Nanobody mutations against a PIN-family toxin

The binder covers a face of the target built from helices and the loops beside them. Greasy and small residues (C15, I18, L57, F60) lie near positive ones (K20, R54, R56, K59) and acidic ones (D9, E47, E65, D94). Another stretch of the site is the loop G112, D113 and R114. The target is a putative bacterial toxin component of the PIN family, whose members are typically nucleases that cut RNA. Both structures and binding outcomes here are computed predictions; nothing was measured in the laboratory.

The binder is a nanobody, which meets its target mainly through three loops, CDR1 to CDR3. Residues are numbered sequentially along each chain shown. The template is the best design so far, and each mutant is compared with it.

Target sequence: MPRVRVVLDTNILVCALITKNTPPDELYQAWLRNDIELVTSDAQIDEVTDVLARPRLRKFVDSDEAAQMVAAIHRHAVVLSGVPVTKRSPDPKDDPILAVAVAGNAELVVSGDRSDMLALGDVEGIPILSAREALSIALKAKSSDDA
Starting nanobody, the first template: QVQLVESGGGLVQAGGSLRLSCAVSGRNFYPVAAGWFRQAPGKEREFVATIYYNRDETLYADSVKGRFTISRDTAKNMVFLQMNSLKIEDTALYYCAVEVIEFEGSSSSIILNDYWGQGTQVTVSS

1. Label the mutant with N to E at position 54 (CDR2), E to Y at position 99 and S to Q at position 107 (both CDR3) as gain, loss or neutral with respect to binding. Result: Loss, by prediction; the template stays. Neither the template nor the mutant can be placed on the target with confidence, so no contacts explain the drop.

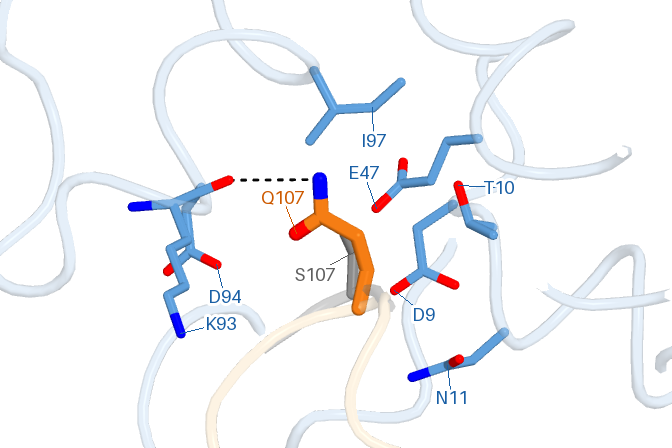
S to Q at binder position 107, the old side chain gray and the new one orange, with target residues including D9, N11, E47 and D94 in blue. Dashes in these pictures mark polar contacts in a single prediction; the text counts only contacts that most of the models share.

2. Consider I to L at position 101 and S to G at position 107, both in CDR3. Do they raise, lower or preserve binding to the target? Result: They are predicted to raise it, and both carry forward. The template's contacts are unclear, but in the mutant L101 packs against target C15 and I18, and the backbone of G107 H-bonds to target D9. Glycine's lack of a side chain may let the loop come close, though the two mutations are not separated.

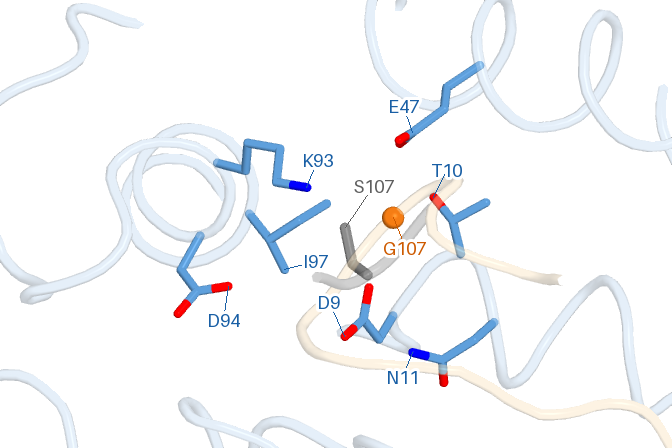
S to G at binder position 107, with target residues including D9, T10, N11 and D94.

3. What's the binding verdict on N to R at position 54 (CDR2), G to A at position 107 and L to F at position 112 (both CDR3)? Result: Unfavorable, with weaker binding predicted; the template stays. There, N54 packs on target I18 and F60 and H-bonds to the backbone of F60, while its own backbone bonds to K20. G107 reaches D9, and L112 packs on R56, L57 and F60, with a backbone H-bond to R56. The mutant's placement is too uncertain to show which of these survive. A bulky, charged R may suit the greasy spot at 54 poorly.

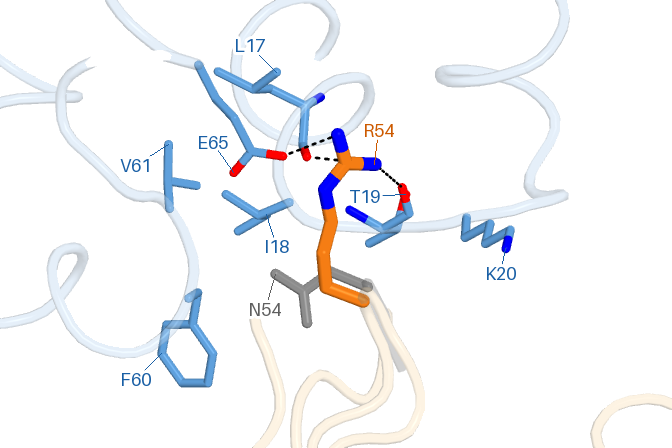
N to R at binder position 54, with target residues including I18, K20, F60 and E65.

4. Do P to I at position 31, V to A at position 32 (both CDR1) and N to S at position 54 (CDR2) help or hurt? Result: They help, by a large predicted margin, and all three carry forward. I31 stays at the fringe near target T19, as P31 was. A32 keeps V32's packing on F60 but gives up I18. S54 packs on I18, pairs with it backbone to backbone, and still H-bonds to the backbone of F60. Y53 also gains a backbone pairing with K20, while E99 and D114 lose salt bridges with R56. Smaller side chains may allow a closer fit, but no single mutation can take the credit.

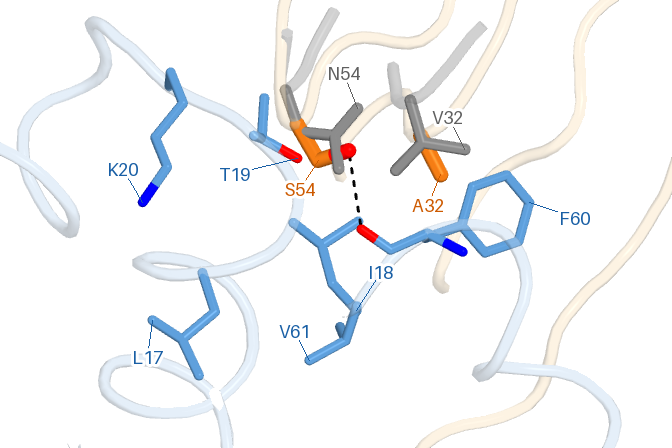
N to S at binder position 54 and V to A at position 32, with target residues including I18, K20 and F60.

5. Would the mutant with A to I at position 32 (CDR1), Y to F at position 53 (CDR2) and E to R at position 104 (CDR3) be preferred over the template for engaging the target? Result: No, the template is predicted to bind far better, and it stays. I32 adds packing on target I18 to that on F60, yet F53 loses Y53's packing on T19 and its backbone pairing with K20. Residue 104 is peripheral in both. Nearby, R55 loses its salt bridge with E65. The extra bulk at 32 may shift CDR2, outweighing the added greasy contact.

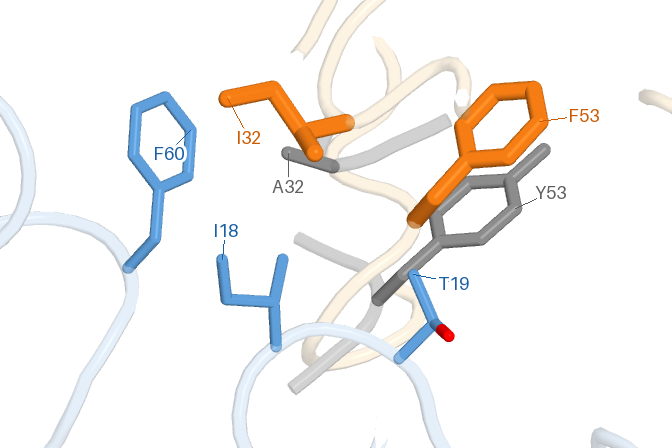
A to I at binder position 32 and Y to F at position 53, with target residues I18, T19 and F60.

6. Do Y to N at position 53 (CDR2) and F to Y at position 103 (CDR3) reduce the binder's affinity for the target? Result: Yes, they are predicted to reduce it, and the template stays. N53 keeps the backbone pairing with target K20 but loses Y53's packing on T19. Y103 still packs on N11 and G112, but no longer on D113. The smaller, polar N offers less surface to T19, a likely part of the loss.

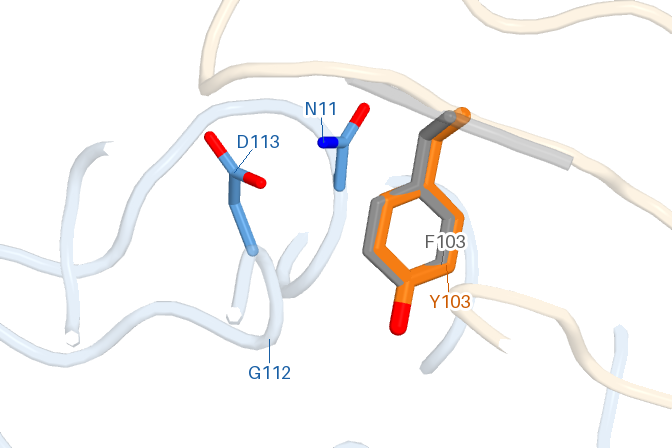
F to Y at binder position 103, with target residues N11, G112 and D113.

7. Label the mutant with Y to Q at position 53 (CDR2) and E to V at position 99 (CDR3) as gain, loss or neutral with respect to binding. Result: Loss, by prediction; the template stays. Q53 keeps both of Y53's contacts, packing on target T19 and pairing with K20. V99 still packs on F60, but E99's salt bridge with K59 is gone, as an uncharged side chain cannot form one. That may contribute, as may the loss of R55's salt bridge with E65.

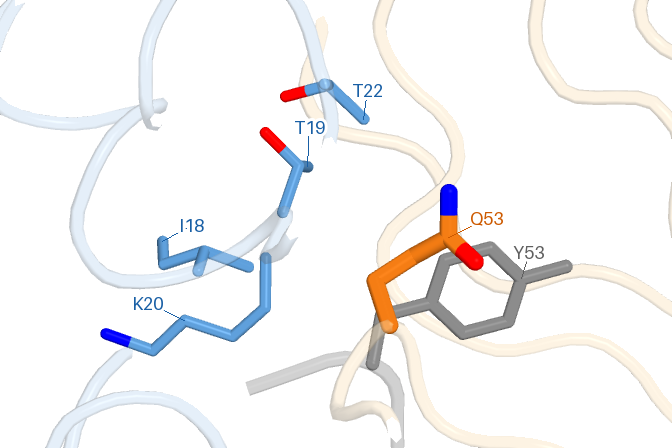
Y to Q at binder position 53, with target residues I18, T19, K20 and T22.

8. Consider R to L at position 27, I to Y at position 31 (both CDR1) and L to F at position 112 (CDR3). Do they raise, lower or preserve binding? Result: They are predicted to lower it greatly, so the template stays. L27 drops R27's packing on target R114 and its H-bond to that residue's backbone. Y31 gains a backbone H-bond to T19. F112 packs more widely, on I18, R56, L57 and F60, but loses L112's backbone H-bond to R56. Wider greasy contact apparently does not make up for the polar contacts lost.

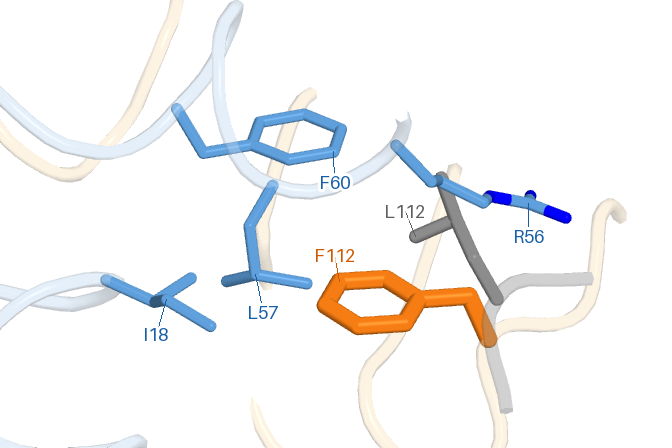
L to F at binder position 112, with target residues I18, R56, L57 and F60.

9. What's the binding verdict on Y to E at position 52 and Y to W at position 53, both in CDR2? Result: Unfavorable, with far weaker binding predicted; the template stays. Y52 packs on target F60, and E52 makes no steady contact. W53 loses both the packing on T19 and the backbone pairing with K20, and S54 lets go of I18's backbone and F60's. A charged E is a poor partner for aromatic F60, which may be part of the cause.

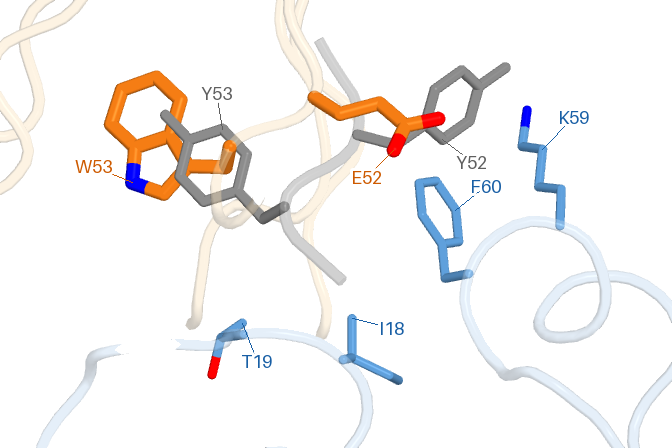
Y to W at binder position 53 and Y to E at position 52, with target residues I18, T19, K59 and F60.

10. Do N to K at position 28 (CDR1) and G to V at position 105 (CDR3) help or hurt? Result: They hurt, by a large predicted margin, and the template stays. N28 H-bonds to target D113 and to the backbone of R114; K28 only grazes R114, where two positive charges would repel. G105 gives backbone H-bonds to N11 and D113, and V105 gives neither. S108 also loses its contacts with E47 and R54.

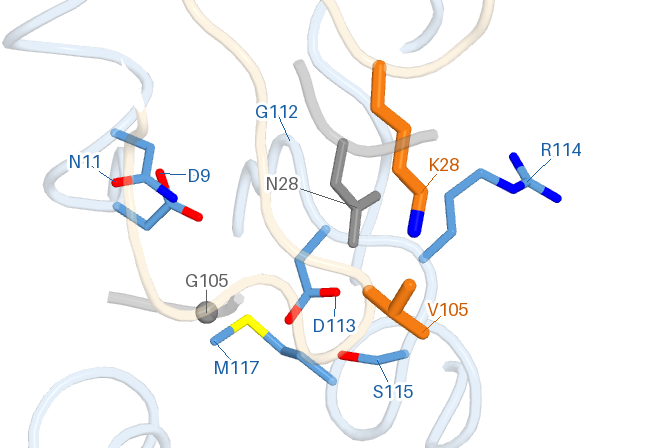
N to K at binder position 28 and G to V at position 105, with target residues including N11, D113 and R114.

11. Would the mutant with N to Q at position 28 (CDR1) and S to G at position 109 (CDR3) be preferred over the template? Result: Yes, it is predicted to bind better, and both mutations carry forward. Q28 trades N28's bonds to target D113 and the R114 backbone for an H-bond to the backbone of G112 and packing on R114. Position 109 has no steady contact before or after. Elsewhere, F103 adds packing on C15 and G107 pairs with N11. Q's longer, uncharged side chain may suit this loop, but the share due to G109 is unknown.

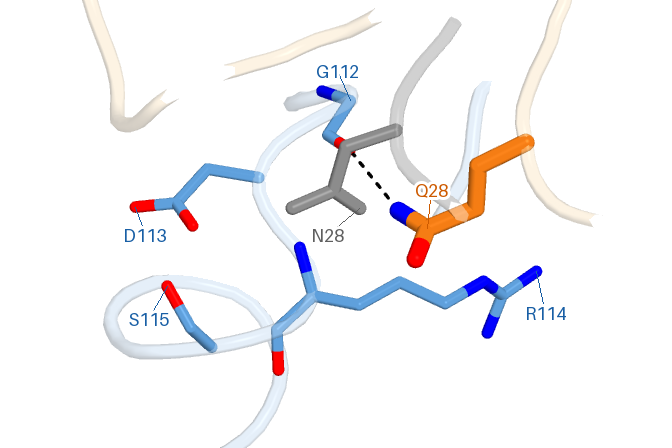
N to Q at binder position 28, with target residues G112, D113, R114 and S115.

12. Do Y to R at position 53 (CDR2), S to Y at position 106 and I to K at position 110 (both CDR3) reduce the binder's affinity? Result: Yes, greatly, by prediction; the template stays. In it, Y53 packs on target T19 and pairs with K20, S106 H-bonds to D94, and I110 packs on N11 and V14 with a backbone H-bond to R54. The mutant has no reliable placement. Putting positive charge near K20 and R54 is a plausible fault.

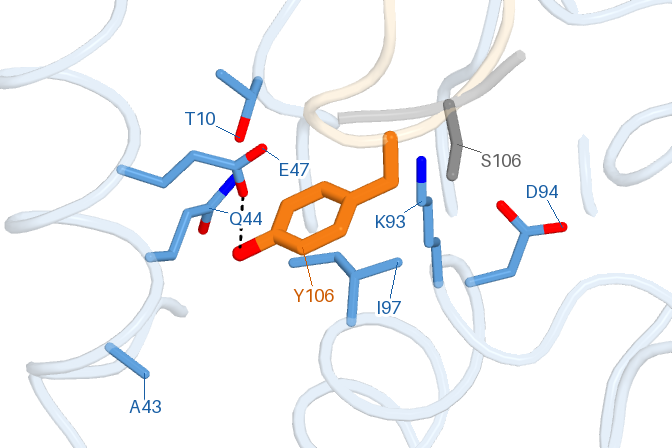
S to Y at binder position 106, with target residues including E47, K93, D94 and I97.

13. Label the mutant with Y to R at position 30 (CDR1), S to D at position 54 (CDR2) and L to V at position 101 (CDR3) as gain, loss or neutral. Result: Loss, and a large one by prediction; the template stays. Y30 packs on target C15, T19, T22 and P24, S54 holds I18 and the F60 backbone, and L101 packs on C15 and I18. The mutant's contacts cannot be read with confidence, but charges at 30 and 54 probably sit badly in these largely uncharged surroundings.

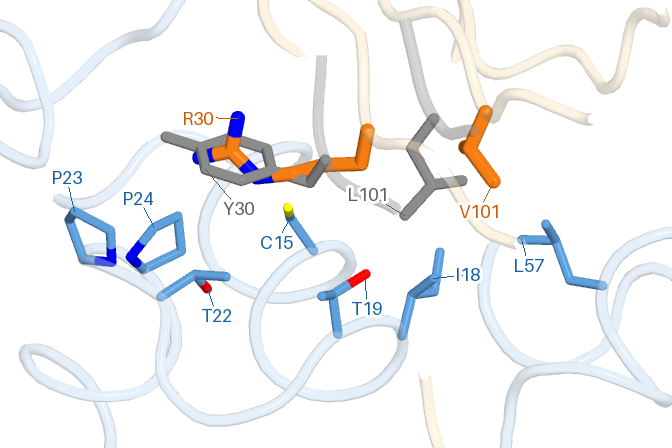
Y to R at binder position 30 and L to V at position 101, with target residues including C15, I18, T19 and P24.

14. Consider R to H at position 55 (CDR2) and G to D at position 105 (CDR3). Do they raise, lower or preserve binding? Result: They are predicted to lower it, and the template stays. H55 keeps an H-bond to target E65 in place of R55's salt bridge. D105 loses G105's backbone H-bond to N11 and lies near D116, where like charges may repel. S106 and G107 also lose their bonds to D94, D9 and N11.

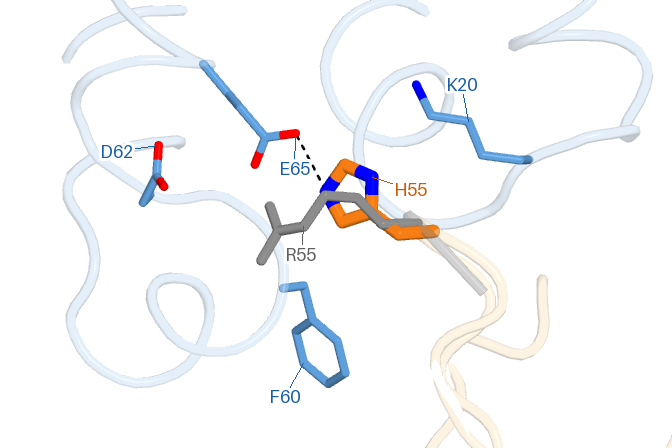
R to H at binder position 55, with target residues K20, F60, D62 and E65.

15. What's the binding verdict on L to V at position 101 and S to E at position 106, both in CDR3? Result: Unfavorable, with weaker binding predicted; the template stays. V101 keeps packing on target I18 but loses C15, as a shorter side chain might. E106 replaces S106's H-bond to D94 with packing on it, bringing a negative charge close to D91 and D94.

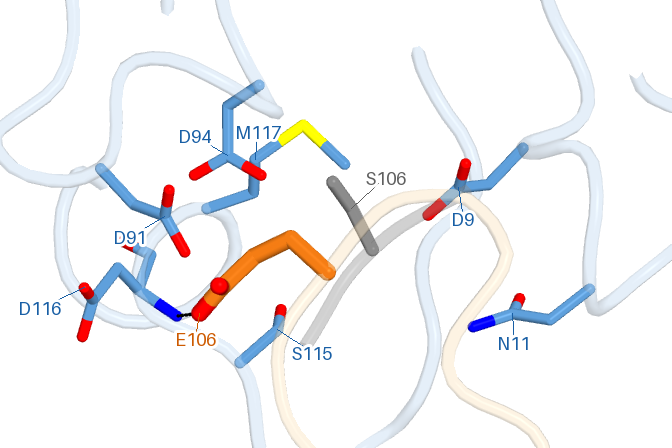
S to E at binder position 106, with target residues including D9, D91, D94 and D116.

16. Do A to P at position 32 (CDR1) and S to R at position 106 (CDR3) help or hurt? Result: They hurt, by a large predicted margin, and the template stays. P32 packs on target I18 as well as F60. R106 gives up S106's H-bond to D94 and packs on K93 and I97 instead, so its positive charge sits by another. Y53's pairing with K20 and R55's salt bridge with E65 also vanish.

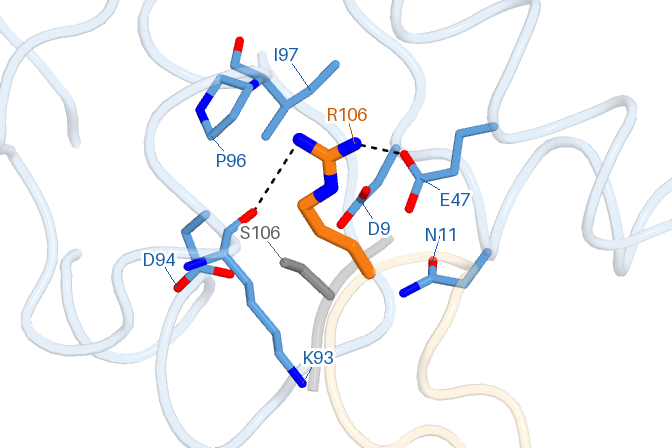
S to R at binder position 106, with target residues including K93, D94 and I97.

17. Would the mutant with I to D at position 110 and L to Q at position 112, both in CDR3, be preferred over the template? Result: No, the template is predicted to bind far better, and it stays. D110 loses I110's packing on target N11 and V14 and its backbone H-bond to R54. Q112 loses L112's packing on R56 and F60 and its backbone H-bond to R56. Polar side chains likely fill these greasy places poorly.

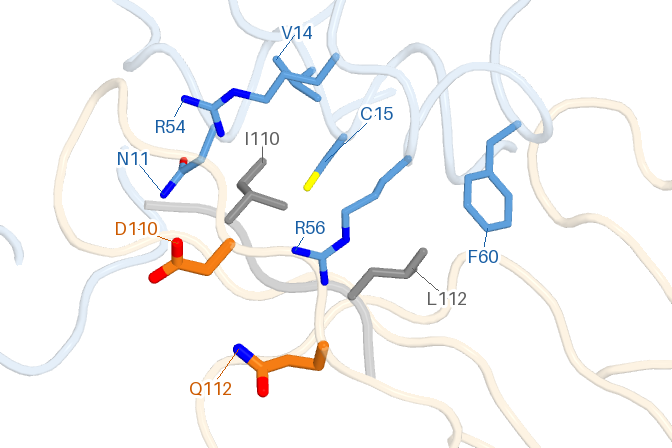
I to D at binder position 110 and L to Q at position 112, with target residues including V14, R54, R56 and F60.

18. Do Y to W at position 53, R to S at position 55 (both CDR2) and G to P at position 105 (CDR3) reduce the binder's affinity? Result: Yes, greatly, by prediction; the template stays. W53 loses target T19 and K20, S55 is uncharged and loses the salt bridge with E65, and P105 loses the backbone H-bond to N11. S54 shifts too, from packing on I18 to K20. With three contacts gone at once, none can be singled out.

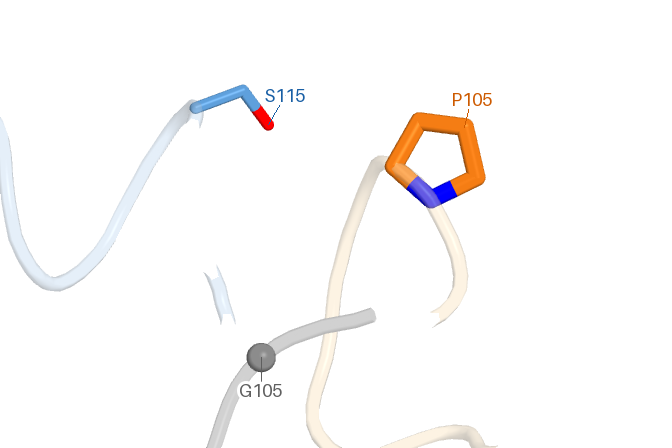
G to P at binder position 105, with the old binder laid onto the new pose and target residue S115 drawn.

The best design overall is the mutant from paragraph 11. It is predicted to bind far better than the start, with a moderately confident interface, and differs from it by Q28, I31, A32, S54, L101, G107 and G109.

Final nanobody: QVQLVESGGGLVQAGGSLRLSCAVSGRQFYIAAAGWFRQAPGKEREFVATIYYSRDETLYADSVKGRFTISRDTAKNMVFLQMNSLKIEDTALYYCAVEVLEFEGSGSGIILNDYWGQGTQVTVSS

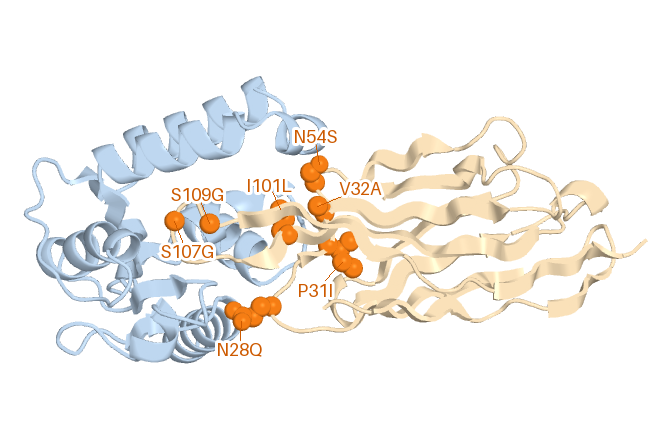
The whole final complex, target pale blue and binder pale orange, with the side chains that differ from the start shown as orange spheres.

What does this target want from a binder? The predictions favor aromatic side chains at Y30, Y52, Y53 and F103, small ones at A32 and S54, and greasy ones at L101, I110 and L112, which pack around target C15, I18 and F60 and nearby residues. Every replacement tried at 53 (F, N, Q, W and R) came out worse. They favor charge only where it has a partner: R55 with E65, E99 with K59, and D114 with R56. They favor glycine at 105 and 107, where the backbone reaches N11 and D9, a small polar S at 106 beside D94, and an uncharged, polar Q at 28.

What to avoid, on the same evidence, is charge at 30, 52, 54 or 110, a positive charge at 28, bulk at 105 or 106, and swapping L112 for F, even though F packs more widely. All of this keeps some doubt, because every mutant carried at least two mutations and none was tested alone.